Biochemist: The target is V-type ATP synthase subunit D from Thermococcus.

Target sequence: MKSTLLQKRLQVVRERKKMLLLEEARLVRLSRQKKIAAEVLSKVRKEKFQVLMEEARLIRTLKQSGYPAV

Starting minibinder: DELLDKYARLAGTQPPTPGLRRKIRSFARRVIRRNRLSPSQRRRIRRLARRAVRFIRRAKAAVDSASSVEFVSAKLRYMAAYIDGVFDILLALD

This is the structural model for those sequences.
Amino acid sequence: MKSTLLQKRLQVVRERKKMLLLEEARLVRLSRQKKIAAEVLSKVRKEKFQVLMEEARLIRTLKQSGYPAV
Amino acid sequence: DELLDKYARLAGTQPPTPGLRRKIRSFARRVIRRNRLSPSQRRRIRRLARRAVRFIRRAKAAVDSASSVEFVSAKLRYMAAYIDGVFDILLALD
């Protein structure tokens, strides 16, 4: 029950991570073309870091509960 | 490929989905109605709903002010604020 919800949340967090990585790659390309301000890319990188930290927290919580962190 | 499809669907959705604040409030009310909750549990669910509304409101403001370059990122954060609120409420039931 609770562990199943945490596993689903981990799946959602991993999906968001993938989307932010794709958005970051797009913004890096635009930054190299000087089509965006550096602040735009920095914002997405901060969001990426926050999502990576959330992923790590969920993995740690699931391991403490004895459930796989898949 | 499937990540690109999911990204395209999120990027191609209509302008800020109206009513996400209303949807999270409605969800919280249903949770309270459909479960046998103590007064303290009901207060916790209401508190989480109010917090989620604050995050959703901030994220919507960012979408409304976003440049075309930033629009997809802002939209992703807006949807994420809603989804996080739903999970916070569901986890509080346990």
């Amino acid at each position: 029950m609770k562990s199943t919800l945490l596993q689903k949340r981990l799946q959602v967090v991993r999906e968001r991570k993938k989307m932010l990585l794709l958005e970051e790659a797009r913004l890096v390309r635009l930054s190299r073309q000087k089509k965006i301000a550096a602040e735009v890319l920095s914002k997405v990188r901060k969001e990426k870091f926050q999502v990576l930290m959330e992923e790590a927290r969920l993995i740690r919580t699931l391991k403490q509960s004895g459930y796989p962190a898949v | 490929d499937e990540l690109l499809d999911k990204y395209a669907r999120l990027a191609g959705t209509q302008p800020p989905t109206p009513g996400l604040r209303r949807k999270i409030r409605s969800f919280a009310r249903r949770v309270i109605r459909r479960n046998r909750l103590s007064p303290s549990q009901r207060r916790r669910i209401r508190r989480l709903a109010r917090r989620a509304v604050r995050f959703i409101r901030r994220a919507k403001a960012a979408v409304d002010s976003a440049s075309s370059v930033e629009f997809v990122s802002a939209k992703l954060r807006y949807m994420a604020a809603y989804i996080d609120g739903v999970f916070d409420i569901l986890l509080a039931l346990d």

Structural biologist: All the structures and binding outcomes here are computer predictions, not measurements.

Biochemist: How does binding shift, if at all, with the binder substitution Y7E?

Structural biologist: It is predicted to shift upward, so this variant becomes the parent, the design we build on and compare against. Y7, in the binder's helix 1, only grazes target M19, and E7 has no steady contact with the target. The contacts don't explain the gain.

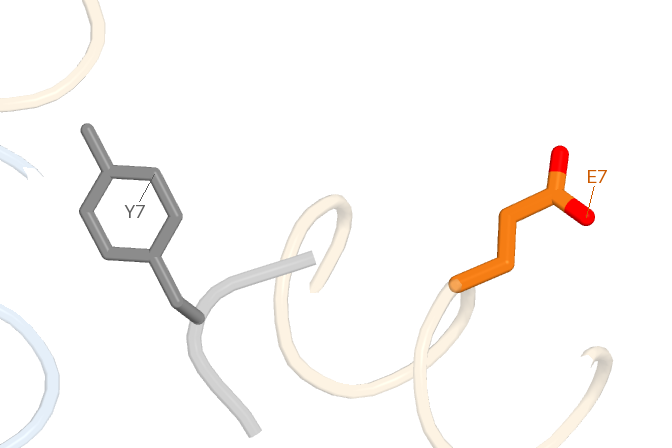
The Y7E site, with no target residue near enough to draw; close-ups show the old side chain in gray, the new one in orange and any target residues in blue. Each close-up shows one of several predicted models, with close polar atoms joined by dashes; only those that persist from model to model count as bonds in the text.

Biochemist: Does A80Y improve binding?

Structural biologist: No, it is a predicted regression, and the parent stays. A80, in binder helix 4, rests against target R16, while the tyrosine variant cannot be placed reliably. The site may have too little room for an aromatic ring.

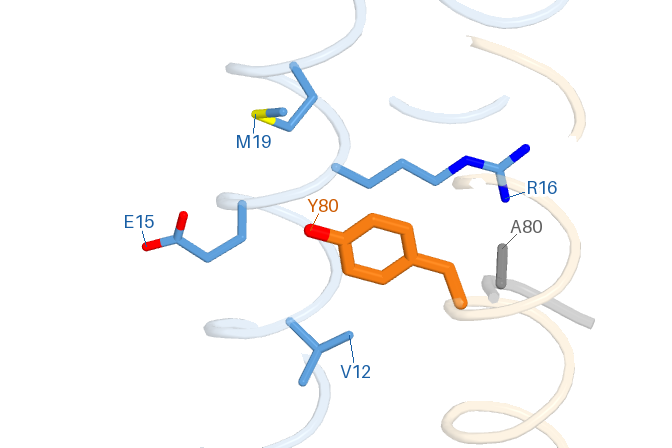
A80Y with target V12, E15, R16 and M19.

Biochemist: If we swap in V69P and V86I together, does the binder hold on any differently?

Structural biologist: Yes, it is expected to lose much of its hold, so neither is kept. Both sit in helix 4, where V69 packs against target I36 and makes a backbone hydrogen bond to target R26, while V86 has no lasting target contact. The variant's pose is uncertain. Proline could disturb the local backbone, but this step cannot separate the two substitutions.

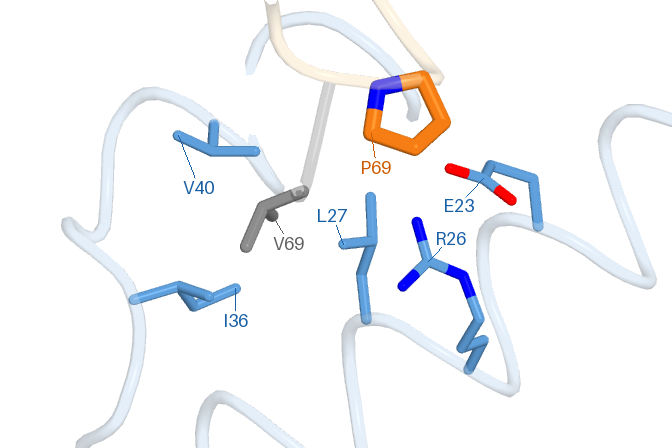
V69P with target E23, R26, L27, I36 and V40.

Biochemist: Which way, if any, does binding move with L91R?

Structural biologist: Sharply downward in the prediction, so leucine stays. L91, near the end of helix 4, lies against target L5, and no dependable arrangement emerges with arginine. A charged group is probably a poor partner for that hydrophobic side chain.

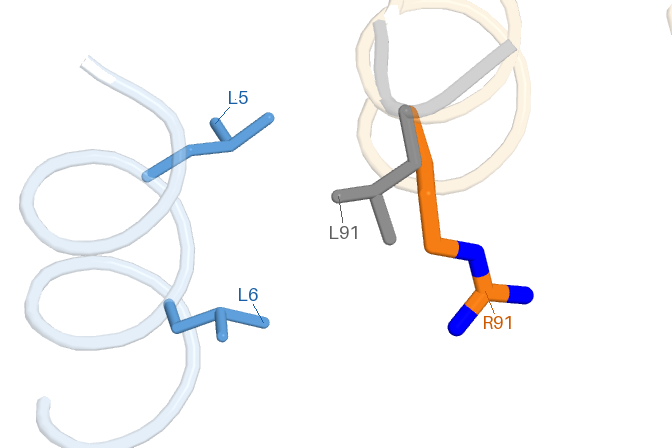
L91R with target L5 and L6.

Biochemist: Is F87R an improvement?

Structural biologist: No, it is a large computed regression, and we keep the parent. F87 in helix 4 nestles among target L5, K8, R9 and V12, whereas the arginine variant has no trustworthy pose. The ring likely suits both the hydrophobic residues and the carbon stems of the basic ones, whose charged tips could repel arginine.

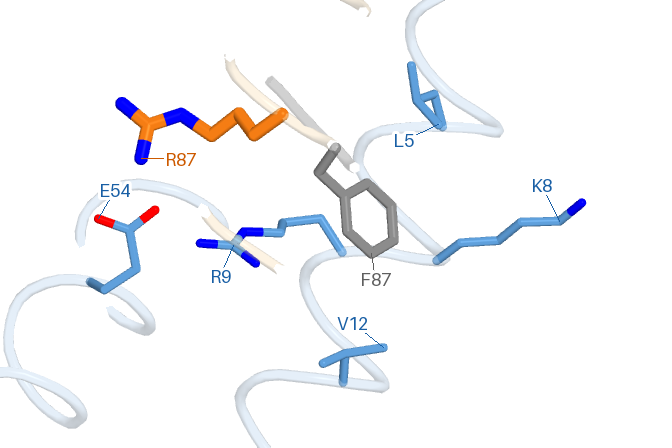
F87R with target L5, K8, R9, V12 and E54.

Biochemist: With the opposite charge, F87D, does the hold change?

Structural biologist: Yes, the modelled hold is far weaker, so F87 remains. Where the ring covered that same patch, aspartate gives no clear binding geometry. It could in principle pair with target K8 or R9, so I infer that complementary charge cannot replace nonpolar packing here.

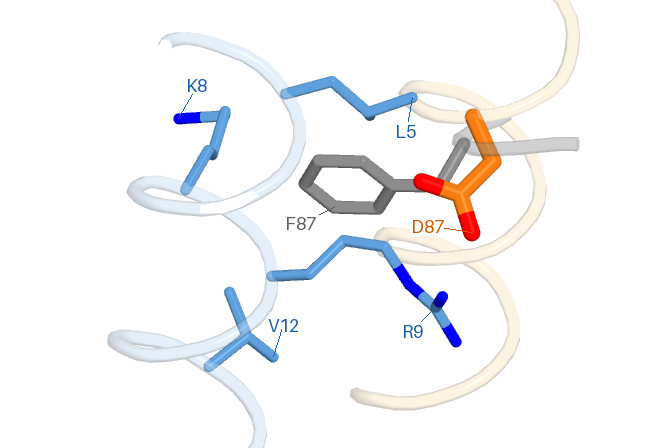
F87D with target L5, K8, R9 and V12.

Biochemist: Can you tell me how binding responds to R77Q?

Structural biologist: It is predicted to fall steeply, and the substitution is dropped. R77 in helix 4 lies against target E47 and forms a salt bridge with it. The glutamine variant's placement is unresolved. Glutamine can hydrogen bond but is neutral, which suggests that the positive charge matters.

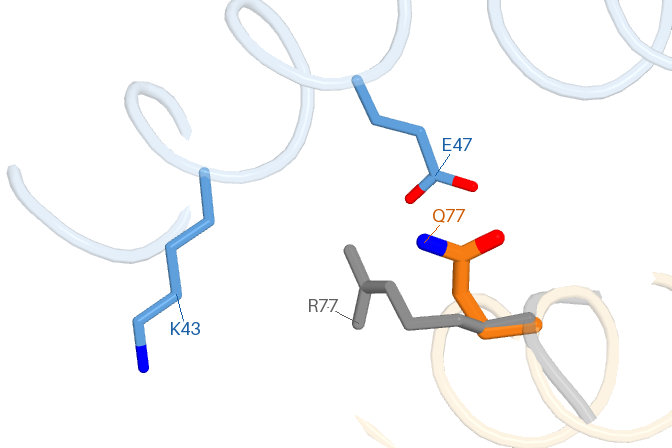
R77Q with target K43 and E47.

Biochemist: Does L76Y make for better binding?

Structural biologist: No, predicted binding is far worse, leaving the parent unchanged. L76 in helix 4 packs against target M19, and with tyrosine the complex cannot be modelled with confidence. A broad, rigid ring may be a poor shape for this space.

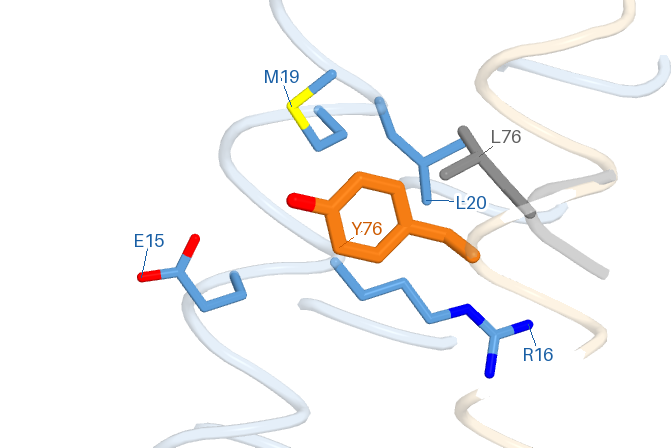
L76Y with target E15, R16, M19 and L20.

Biochemist: Suppose we introduce D84W and F87W together. Is the grip any different?

Structural biologist: Yes, the computed grip is much poorer, and neither carries forward. In the parent's helix 4, D84 forms a salt bridge with target R9, next to the patch that binder F87 covers. The double variant has no convincing pose. Lost charge or added bulk could be responsible, and I can't assign the loss to either position.

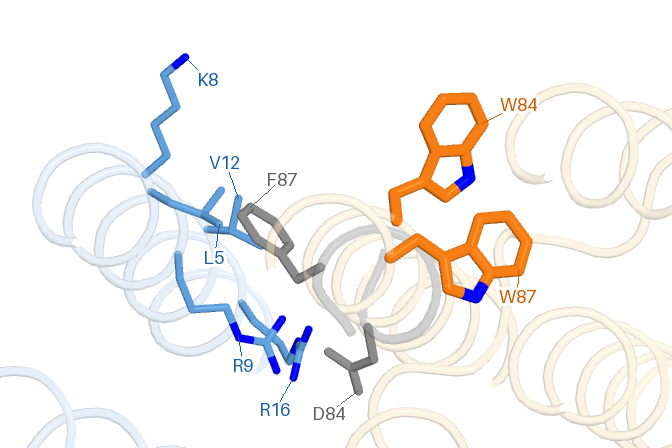
D84W and F87W with target L5, K8, R9, V12 and R16.

Biochemist: Does binding shift with F87I alone?

Structural biologist: It shifts far downward in the prediction, so we retain phenylalanine. The ring spans target L5, K8, R9 and V12, but I have no reliable contacts for isoleucine. Being hydrophobic is apparently not enough, and the ring's reach and flat face may both count.

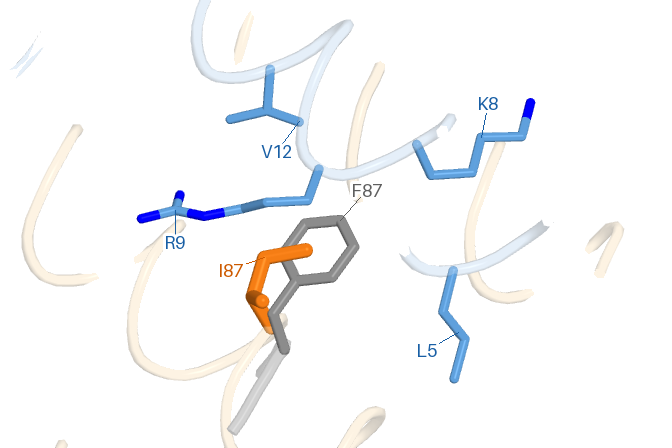
F87I with target L5, K8, R9 and V12.

Biochemist: Does R77K represent an improvement?

Structural biologist: No, predicted binding is about the same, and the parent keeps arginine. Lysine preserves the salt bridge to target E47, although the packing against that residue goes, as does the hydrogen bond from binder S73 to target E23. Set beside glutamine, this points to positive charge as the main requirement at 77.

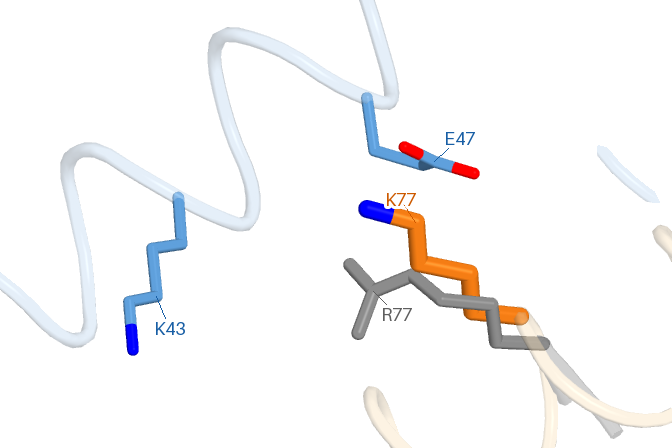
R77K with target K43 and E47.

Biochemist: If we swap in L76M and L91W, does the binder hold on differently?

Structural biologist: Yes, it is predicted to hold on better, and both enter the new parent. M76 touches target L20 as well as the M19 that leucine reached. W91 extends the old contact with target L5 to take in K2 and L6, plausibly thanks to its larger surface.

The pose also shifts. Binder L4 now meets target K8, binder A80 trades its packing against target R16 for a backbone hydrogen bond, and binder F87 loses touch with target K8 and V12. This step alone cannot divide the credit.

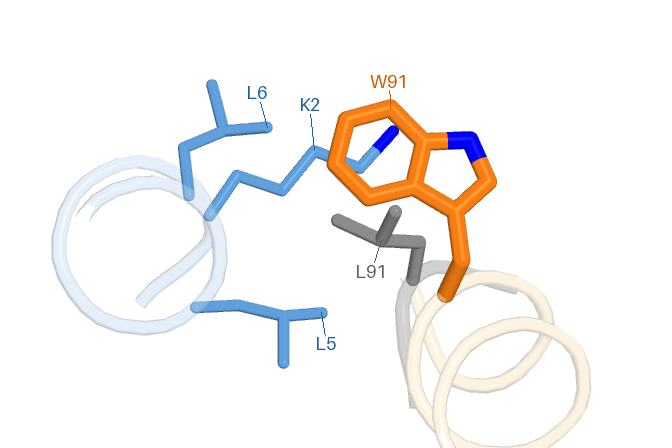
L91W with target K2, L5 and L6.

Biochemist: How does binding move with the reversal M76L, leaving W91 in place?

Structural biologist: Downward, by the prediction, so the parent keeps M76. Either side chain packs against target M19 and L20, but with leucine the backbone hydrogen bond between binder A80 and target R16 disappears. Methionine therefore contributes in this background, perhaps because an unbranched, flexible chain lets the helix settle more comfortably.

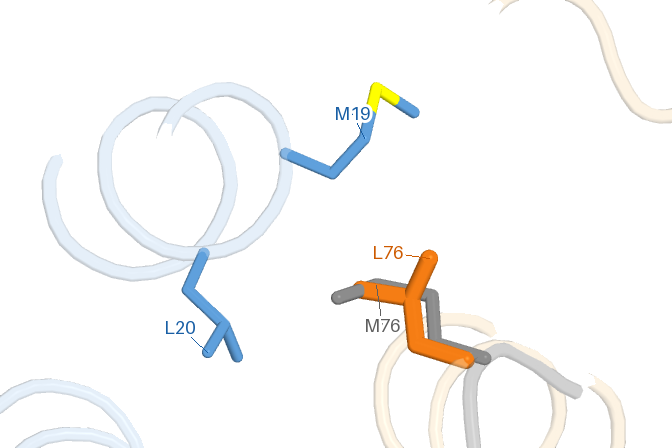
M76L with target M19 and L20.

Biochemist: Is M76R an improvement on the parent?

Structural biologist: Yes, a large predicted improvement, and it becomes the parent. R76 keeps methionine's contacts with target M19 and L20, adds packing against target E23, and forms salt bridges with target E23 and E47. Its carbon stem seems to serve the hydrophobic pair while its charged tip reaches the acids.

Elsewhere, binder V69 picks up target L30 and binder F87 regains target K8 and V12, though binder A80 loses its backbone hydrogen bond to target R16.

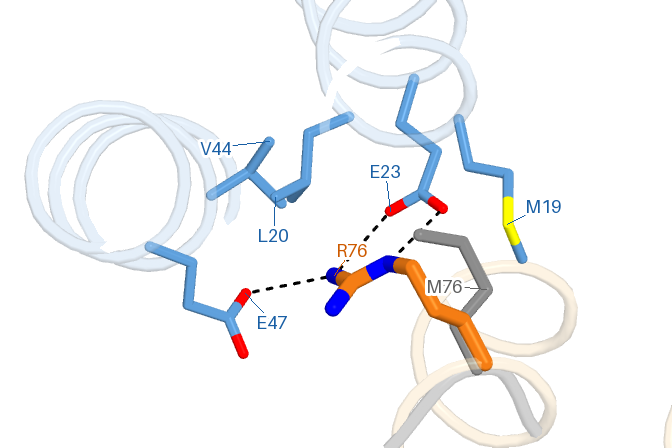
M76R with target M19, L20, E23, V44 and E47.

Biochemist: Does D84T alter the binder's hold?

Structural biologist: Yes, the expected hold weakens greatly, so aspartate stays. In this parent D84 forms salt bridges with both R9 and R16 of the target, while the threonine variant finds no well-defined position. A neutral hydroxyl probably cannot stand in for a carboxylate between two arginines.

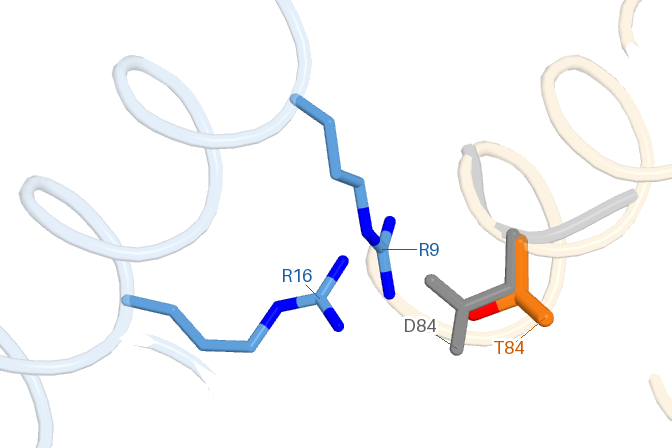
D84T with target R9 and R16.

Biochemist: What shift, if any, comes with A11D?

Structural biologist: A steep drop in computed binding, and the parent stands. A11 in helix 1 only brushes target V12, E15 and M19, and the aspartate variant's pose is in doubt. An acid might be unwelcome beside those hydrophobic residues and the like-charged E15. Even a lightly touching position can restrict what fits.

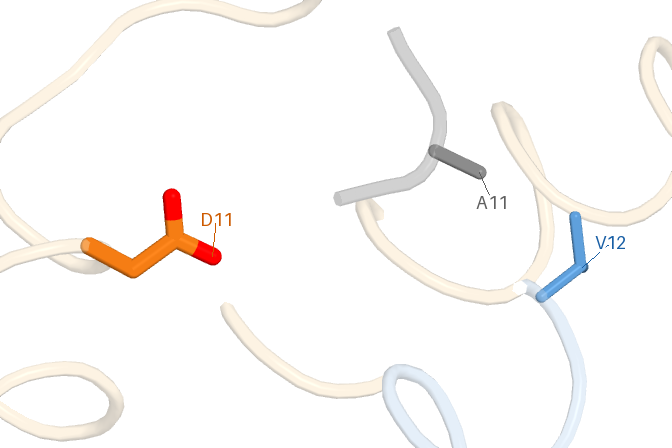
A11D with target V12.

Biochemist: Do V72I and R76K together improve binding?

Structural biologist: No, they bring a large predicted regression and are set aside. V72 in helix 4 leans on target E23, which binder R76 also engages along with target M19, L20 and E47. The variant cannot be positioned with any certainty. Lysine may not span both acids as arginine's broad tip does, or isoleucine may crowd E23, but neither substitution is isolated here.

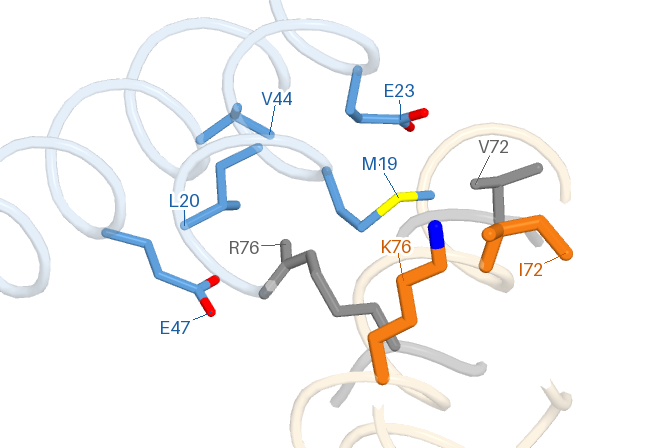
V72I and R76K with target M19, L20, E23, V44 and E47.

Biochemist: With E70F, does the binder hold the target any differently?

Structural biologist: Yes, far less well in the prediction, so glutamate is retained. E70 in helix 4 sits against target V40, and phenylalanine leaves the binding arrangement unclear. A hydrophobic ring might seem a reasonable neighbour for valine, so that contact doesn't explain the loss.

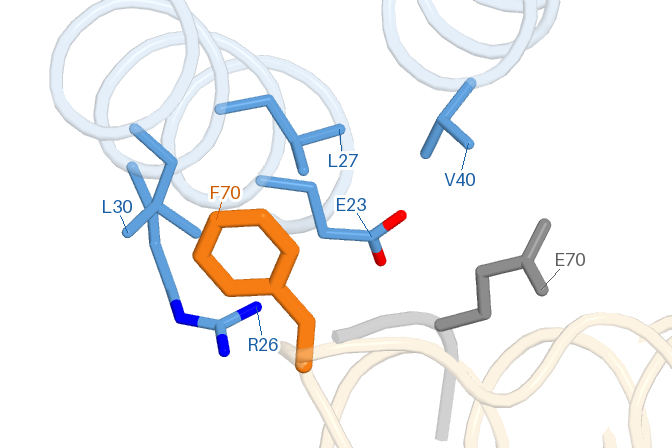
E70F with target E23, R26, L27, L30 and V40.

Biochemist: Which design comes out best overall?

Structural biologist: The one carrying Y7E, L76R and L91W relative to the start. Its predicted binding is far better than the starting design's, and its interface is modelled with confidence.

Final sequence: DELLDKEARLAGTQPPTPGLRRKIRSFARRVIRRNRLSPSQRRRIRRLARRAVRFIRRAKAAVDSASSVEFVSAKRRYMAAYIDGVFDILWALD

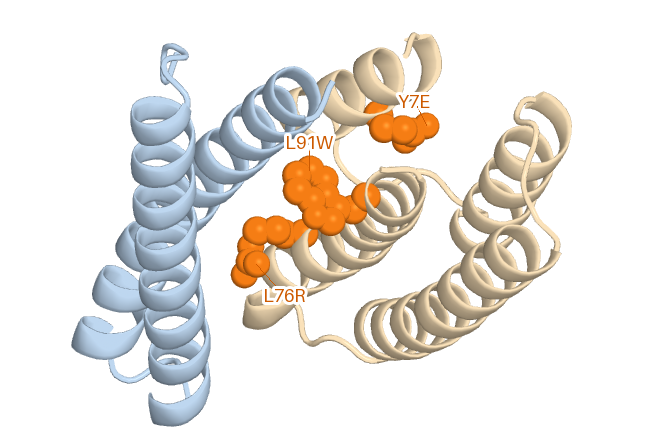
The whole final complex, with the target in pale blue, the binder in pale orange and the side chains that differ from the start as orange spheres.

Biochemist: So what does this target want from a binder?

Structural biologist: The predictions favor an interface carried by binder helix 4, with charges matched to the target's. That means arginine at 76 to lie along target M19 and L20 and pair with E23 and E47, arginine or lysine at 77 for target E47, and aspartate at 84 for target R9 and R16.

They also favor well-fitted nonpolar packing, with phenylalanine at 87 against target L5, K8, R9 and V12, and a large hydrophobic residue at 91 by target L5 and L6. The best design has tryptophan there, though its separate benefit is not established. At the helix's other end it keeps V69, E70, V72 and S73, facing target E23, R26, L30, I36 and V40. In helix 1, binder L4 and D5 meet target K8, and glutamate is preferred to tyrosine at 7.

The predictions argue against neutralizing 77 or 84, putting aromatic rings at 70, 76 or 80, replacing the ring at 87 with a charged residue or isoleucine, and placing arginine at 91 or aspartate at 11. Proline at 69, lysine at 76 and tryptophan at 87 also deserve caution, though each appears only alongside another substitution.